The target was the FMN-binding split barrel domain-containing general stress protein from Rhodococcus, possibly just one domain of it. The site spanned the N-terminal helix, a glycine-rich loop and neighbouring beta strands.

Target sequence: MAAENVEKLHALLRTLDTVMVTTVDDQNRLISRPMALRMGDFGGTLFFLAPTNSRIISHIAARSAVNISFTSANSSVSLTGTADFTTNYNSVAEHWHSMLAPWLPRGTTGAALIEVTIDEARFWSVPHGSTGATGA

Starting nanobody (VHH): QVQLQESGGGSVQAGGSLRLSCVASGSFFSTSLFDWYRQAPGKQRELVAGINPDGRTTYGDFVKGRFTISRDNAKNTVYLQMDSLKPEDTAVYYCAALVIVSSDWARTYWGHGTQVTVSS

Computed backbone of the complex, before any changes:
């Protein structure tokens, strides 16, 4: 699917439950993990919740560069982003949703809100009647 | 090439108002998402407000109804009306656009920023 309008990017992201988030660790390695994504209105920023003491928070505190990716049978997306986080209670609580309970068994207690600003997005799709992958 | 130029910053007393403008060059204005971000010295950049091509808006948590983003497609301009300003709003404000560069590529472009200073 070609992304001729930002609204089409938003529509794709809104359908996703889980995406892979990649961060840089203290040994300069790329480390990925699945994270729950829940979209409301899209403003060029994606939000995630994680425990404050988790590895992703320590990675982001030291290096803000991240990638967010998703692959399905018909399309793939790669988002280059800049991450930050806050432990502000009201900010965390505003982004809480019960679907996050398996990921955060303590709920908002000890959680951080990760904010990722999208710097660049890349899309790949398989047109109807085609089996080929588009480039990267 | 997309270029963004902010204007309208300045100094104002607490409780005052300012209106920021962001003029975009290029033919992609009507299909782009525009954001205002701010960054105070020693702090991370944070989203203030965003507006989608269809006019839907988002706001950072700290805005609490004090700011309004809007767009004028005829003038290729995005506005941020800032009311009830507080000293905590002091920062450089940046216009950003998420632009569809091609059918498989989008990129965020940044303006150079405009200073907002709120005195108590």

All structures and outcomes were computed rather than measured, with each edit judged from a predicted interface. Numbering runs sequentially along each chain, not by an antibody scheme. Edits always refer to the binder, and "the parent" means the best design at that point.

## Trial 1: W105->G

W105->G in CDR3 was predicted to weaken binding greatly. The tryptophan had rested against target E120 and R122, and the variant had no reliable pose. Those long side chains offer a ring a surface to lie on, which glycine presumably left uncovered.

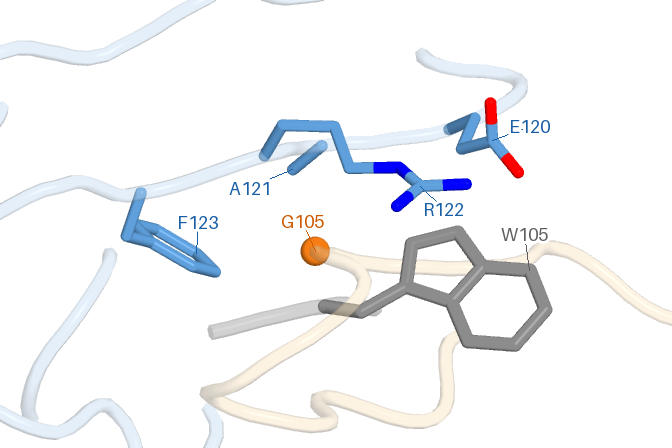
W105->G on the parent's pose near target E120 and R122, with the old side chain gray, the new one orange and target residues blue. Throughout, dashed lines are the polar contacts of just the one model drawn; the discussion ignores those that don't recur across predictions.

## Trial 2: A106->H

With A106->H, predicted affinity was much lower. This CDR3 alanine had formed a backbone hydrogen bond with target A121. The variant could not be placed with confidence, but histidine may have been too bulky to let the backbones meet.

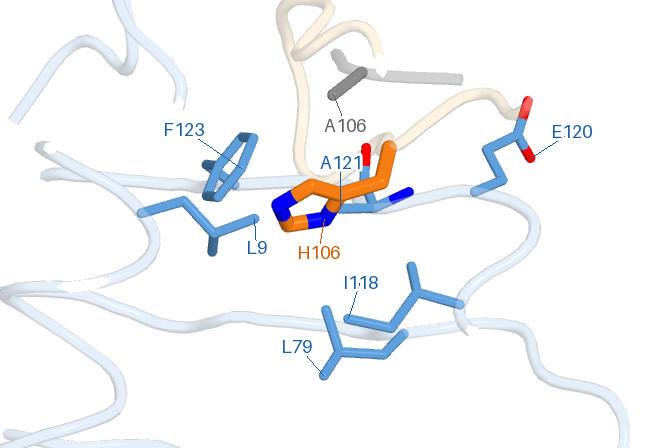
A106->H on the parent's pose, near target L9, I118, A121 and F123.

## Trial 3: S103->M

The modelled interface deteriorated sharply with S103->M. The CDR3 serine had only grazed target A2 and F123, and no dependable complex emerged with methionine. Such light contacts did not explain the loss.

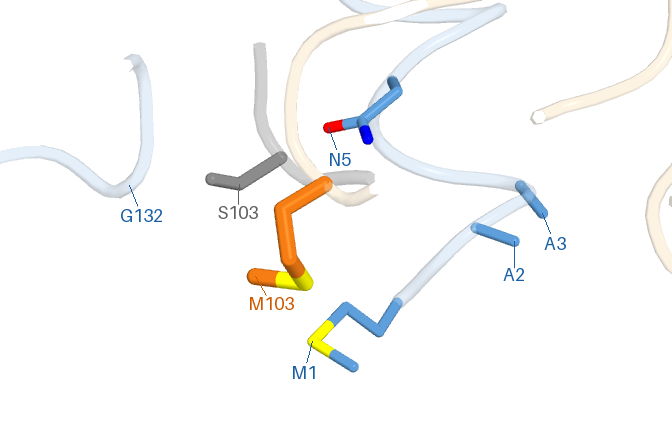
S103->M beside target M1, A2, A3 and N5.

## Trial 4: T31->M + P53->M + R56->A

T31->M + P53->M + R56->A was predicted to bind far more weakly. Binder T31 had made a backbone hydrogen bond with target V6, P53 had touched target V6 and E7, and R56 had formed salt bridges with target E7 and D41. Losing those bridges could have hurt, but the new pose was uncertain and no edit was isolated.

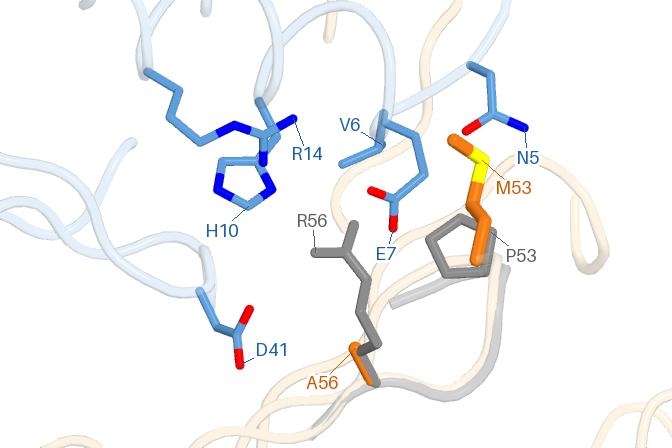
R56->A and P53->M on the parent's pose, near target V6, E7 and D41.

## Trial 5: P53->R

P53->R made the modelled interaction much weaker. The CDR2 proline had sat against target V6 and E7. Although arginine could in principle pair with that glutamate, no convincing pose resulted, so proline's compact shape may have mattered more.

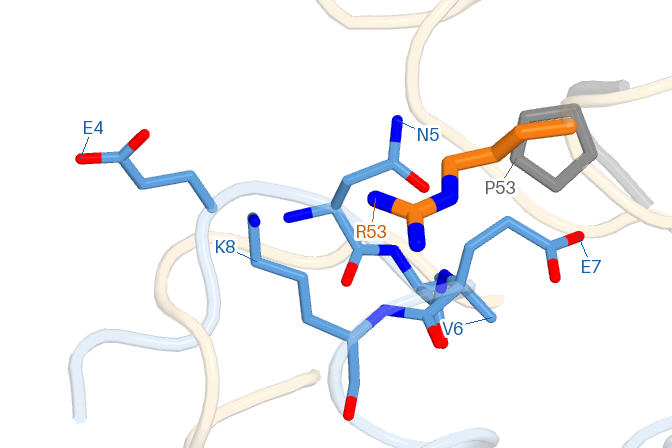
P53->R on the parent's pose, beside target V6, E7 and K8.

## Trial 6: R56->Q + S103->K + W105->N

Predicted affinity fell steeply with R56->Q + S103->K + W105->N. The edits removed the charge that had paired with target E7 and D41, enlarged a peripheral serine, and took the ring away from target E120 and R122. New contacts were unclear, though trial 1 suggested that losing the ring contributed.

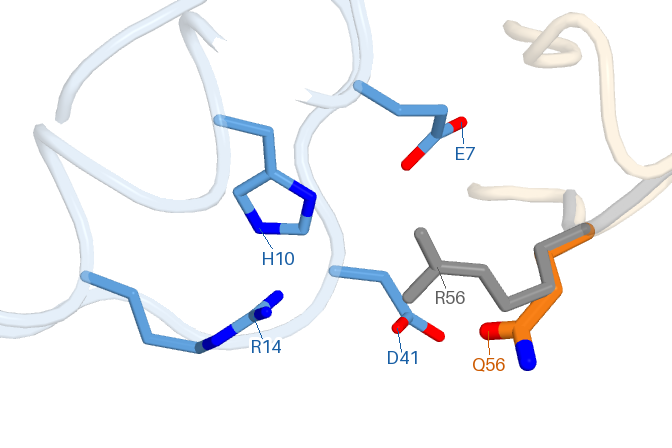
R56->Q on the parent's pose, near target E7, R14 and D41.

## Trial 7: P53->N + S103->K + D104->W

P53->N + S103->K + D104->W was predicted to weaken binding severely. Besides replacing the proline against the target helix, it put large side chains at and beside the backbone link between binder D104 and target F123. Crowding was possible, but no trustworthy structure was available to show it.

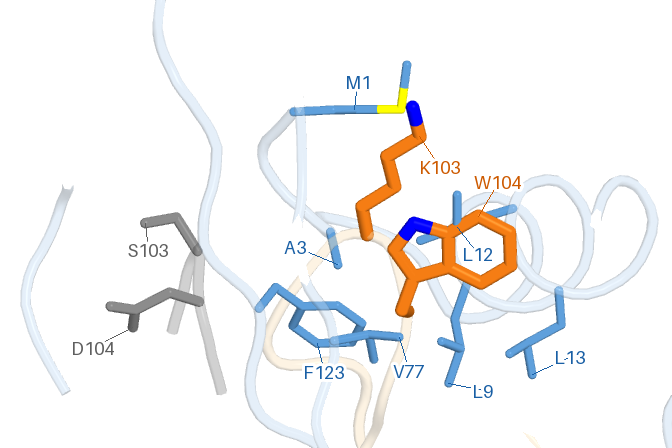
D104->W and S103->K on the parent's pose, near target M1, L9 and F123.

## Trial 8: R56->S + I100->P + S103->D

The modelled interaction became far weaker with R56->S + I100->P + S103->D. Binder I100 had lain against target E4, N5 and V6, whereas the variant found no clear placement. Proline may have distorted CDR3, and the other edits made the binder more negative against an acidic site.

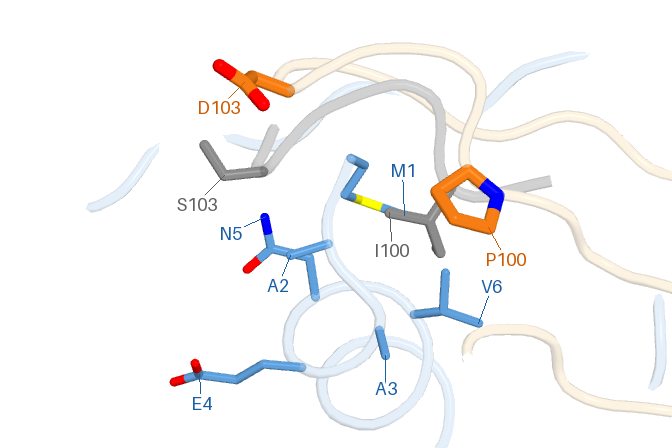
S103->D and I100->P beside target residues M1 through V6.

## Trial 9: S32->V + R56->E + T57->H

S32->V + R56->E + T57->H gave a much lower predicted affinity. Binder S32 and T57 had only brushed target V6 and D41, respectively. The new arrangement was unresolved, but a plausible cause was the charge reversal facing target E7 and D41.

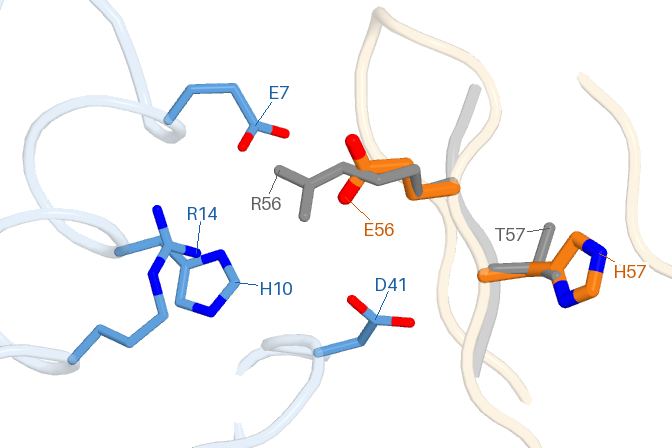
R56->E and T57->H on the parent's pose, near target E7, R14 and D41.

## Trial 10: D104->P

With D104->P, the modelled interface deteriorated badly. The aspartate's backbone had hydrogen-bonded to that of target F123, and the variant lacked a credible pose. Proline has no amide hydrogen and restricts backbone angles, so it probably disrupted the strand pairing.

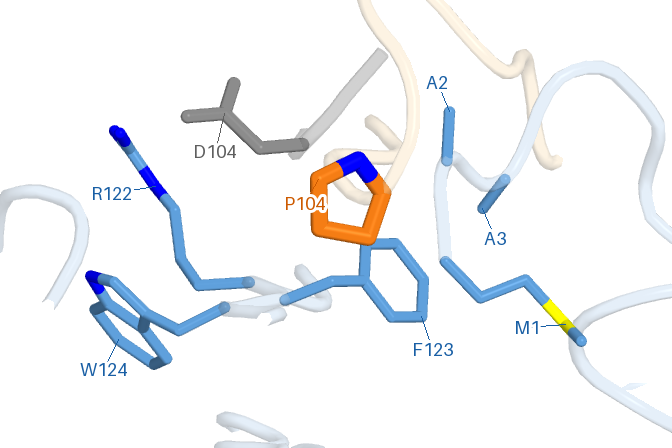
D104->P on the parent's pose, beside target R122, F123 and W124.

## Trial 11: S102->G

S102->G lowered predicted affinity. The serine had made no consistent target contact, and the variant's placement was uncertain, so contacts offered no explanation. Glycine may have loosened CDR3.

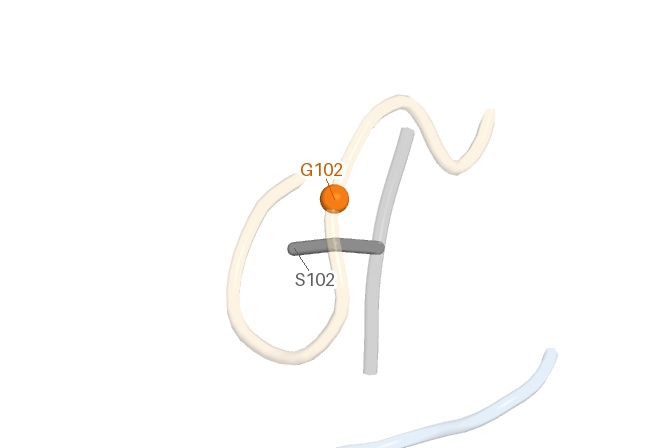
S102->G, with no target residue close enough to draw.

## Trial 12: P53->K + I100->Y + D104->T

The nanobody with P53->K + I100->Y + D104->T was predicted to bind much more weakly. Binder P53 and I100 had both leaned on the target helix around V6, while D104 had paired with target F123. Longer side chains may have fitted the helix poorly, though no firm pose supported this.

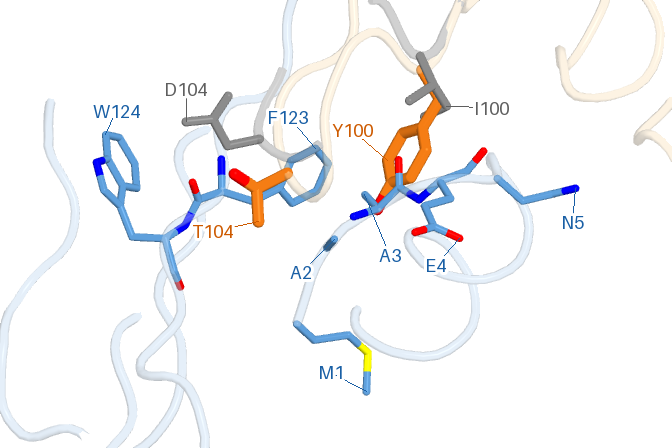
I100->Y and D104->T on the parent's pose, near target E4, N5 and F123.

## Trial 13: D54->E

D54->E was predicted to weaken binding. The CDR2 aspartate had sat close to another negative charge, target E7. Glutamate's longer reach might have increased the repulsion, but its position could not be established.

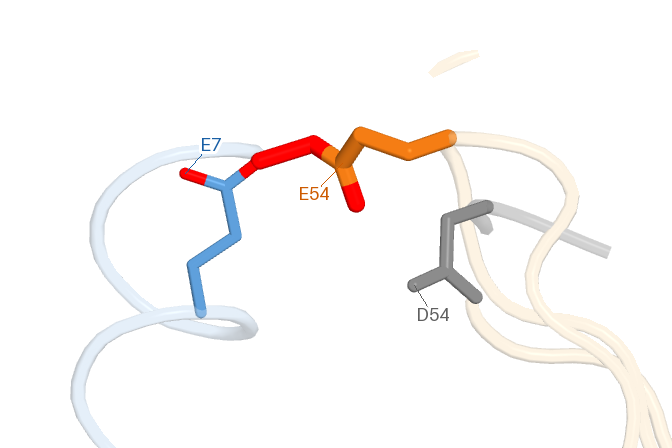
D54->E beside target E7.

## Trial 14: N52->L + D54->S + L98->R

N52->L + D54->S + L98->R left the modelled interaction far weaker. Binder N52 had hydrogen-bonded to the backbone of target F42, and L98 had nestled against target V6 and F42. No reliable pose remained. Losing that bond and putting a charge in a hydrophobic patch may have outweighed any relief of repulsion from target E7.

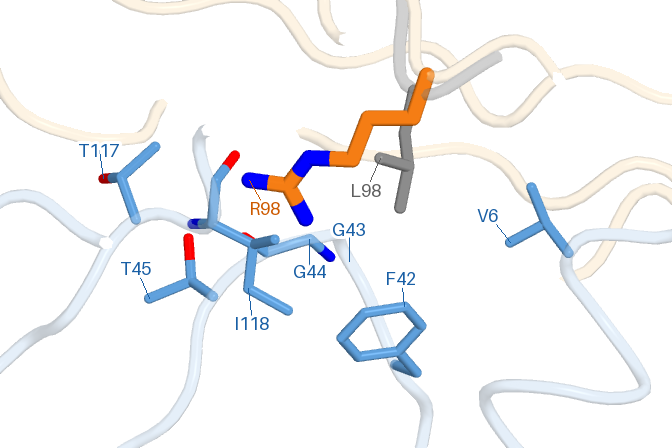
L98->R on the parent's pose, near target V6, F42 and I118.

## Trial 15: T31->I + I100->P + S102->E

Predicted affinity was far lower for T31->I + I100->P + S102->E. Binder T31 and I100 had both met the target helix at V6, while S102 had no regular partner. The variant's contacts were indeterminate. Proline was a suspect, as in trial 8, but was never tested alone.

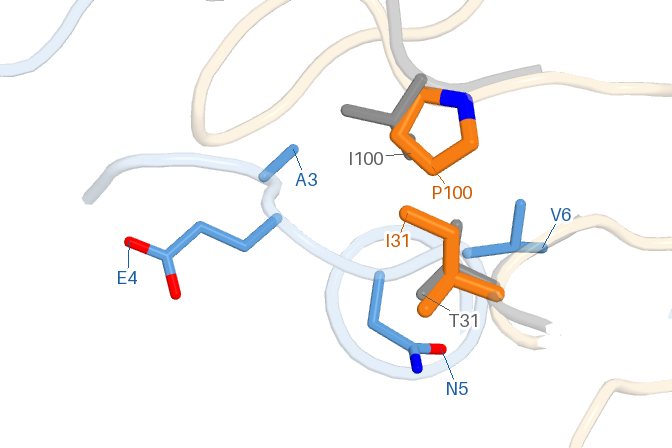
I100->P and T31->I on the parent's pose, near target E4, N5 and V6.

## Trial 16: D104->N

D104->N was predicted to strengthen binding, and the variant became the parent. Asparagine kept the backbone hydrogen bond with target F123 and also packed against that residue. A neutral amide of similar size probably suited the aromatic neighbour better than a carboxylate did.

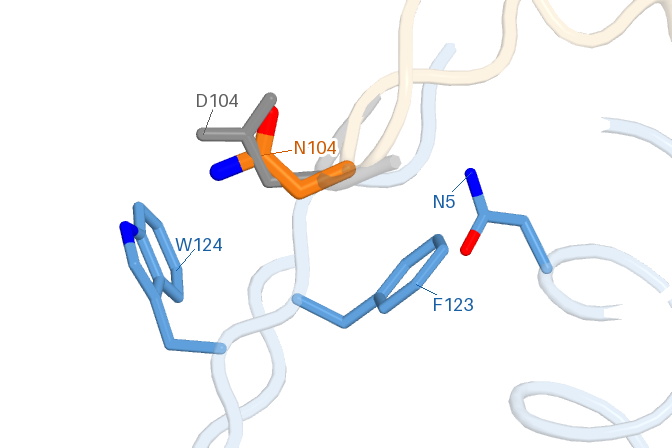
D104->N beside target N5, F123 and W124.

## Trial 17: L33->Y + W105->F + T108->R

With L33->Y + W105->F + T108->R, the modelled interface improved greatly, and all three edits were kept alongside D104->N. In CDR1, leucine had contacted target F42 and G43. Tyrosine retained these contacts, reached target H10 and L13, and hydrogen-bonded to that histidine, so its ring and hydroxyl bridged loop and helix.

In CDR3, F105 lost a hydrogen bond that the parent's tryptophan had made to target E120, but still lay against target E120 and R122. Binder R108 preserved threonine's bonds to the backbone of target I118 and D119, adding one to the backbone of target G44 and packing against target T117. Arginine's length likely let it span strand and loop.

The pose also shifted. Binder T31 gained packing against target V6 and a backbone hydrogen bond to target H10, and framework L47 met target T45. Binder P53 left target V6, while D54 moved away from target E7 and R56 lost its salt bridge to that glutamate. No single edit could be credited with the gain.

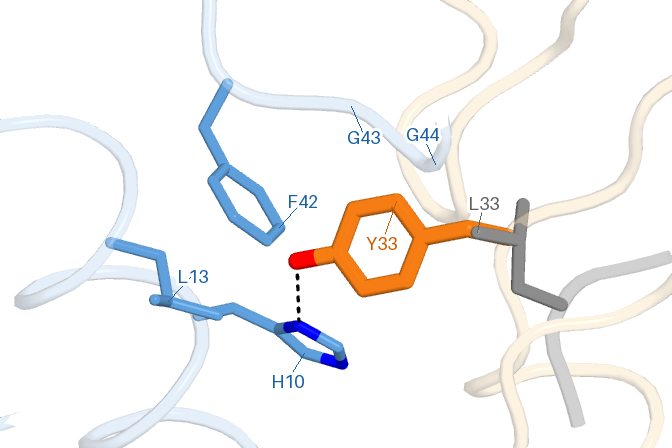
L33->Y among target H10, L13, F42, G43 and G44.

## The resulting design and its interface

The best design was L33->Y + D104->N + W105->F + T108->R, predicted to bind far more tightly than the start.

Final sequence: QVQLQESGGGSVQAGGSLRLSCVASGSFFSTSYFDWYRQAPGKQRELVAGINPDGRTTYGDFVKGRFTISRDNAKNTVYLQMDSLKPEDTAVYYCAALVIVSSNFARRYWGHGTQVTVSS

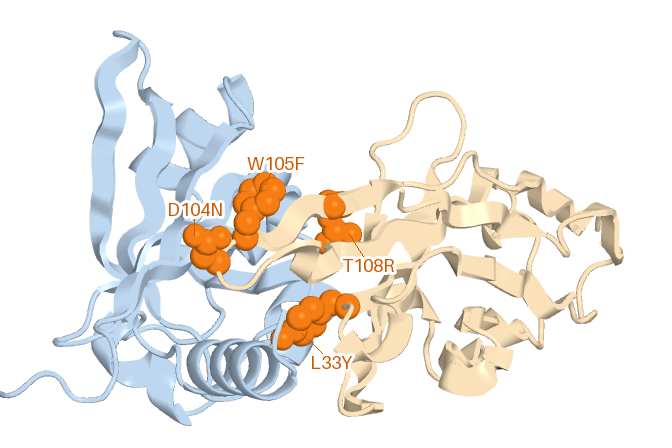
The whole final complex, with the target pale blue, the binder pale orange and side chains that differ from the start as orange spheres.

The predictions favored a CDR3 that paired backbone to backbone with the target strand, through binder positions 104, 106 and 108 against target F123, A121 and D119. The preferred side chains were a neutral amide at 104, an aromatic ring at 105 and a small residue at 106. Tyrosine at 33 and arginine at 108, each bridging two parts of the site, were favored as a set with F105.

Around that core, the best model kept hydrophobic L98 against target I118, I100 against target M1 and L9, and compact P53 against target H10. Binder N52 and R56 supplied polar contacts to the target loop, including the salt bridge to target D41, while framework Y37 hydrogen-bonded to target T45 and T117.

On the binder, the predictions argued against proline at 104, glycine at 102 or 105, histidine at 106, methionine at 103, arginine at 53 and glutamate at 54. Replacing R56, L98 or I100 was also disfavored, though only ever in combination with other edits.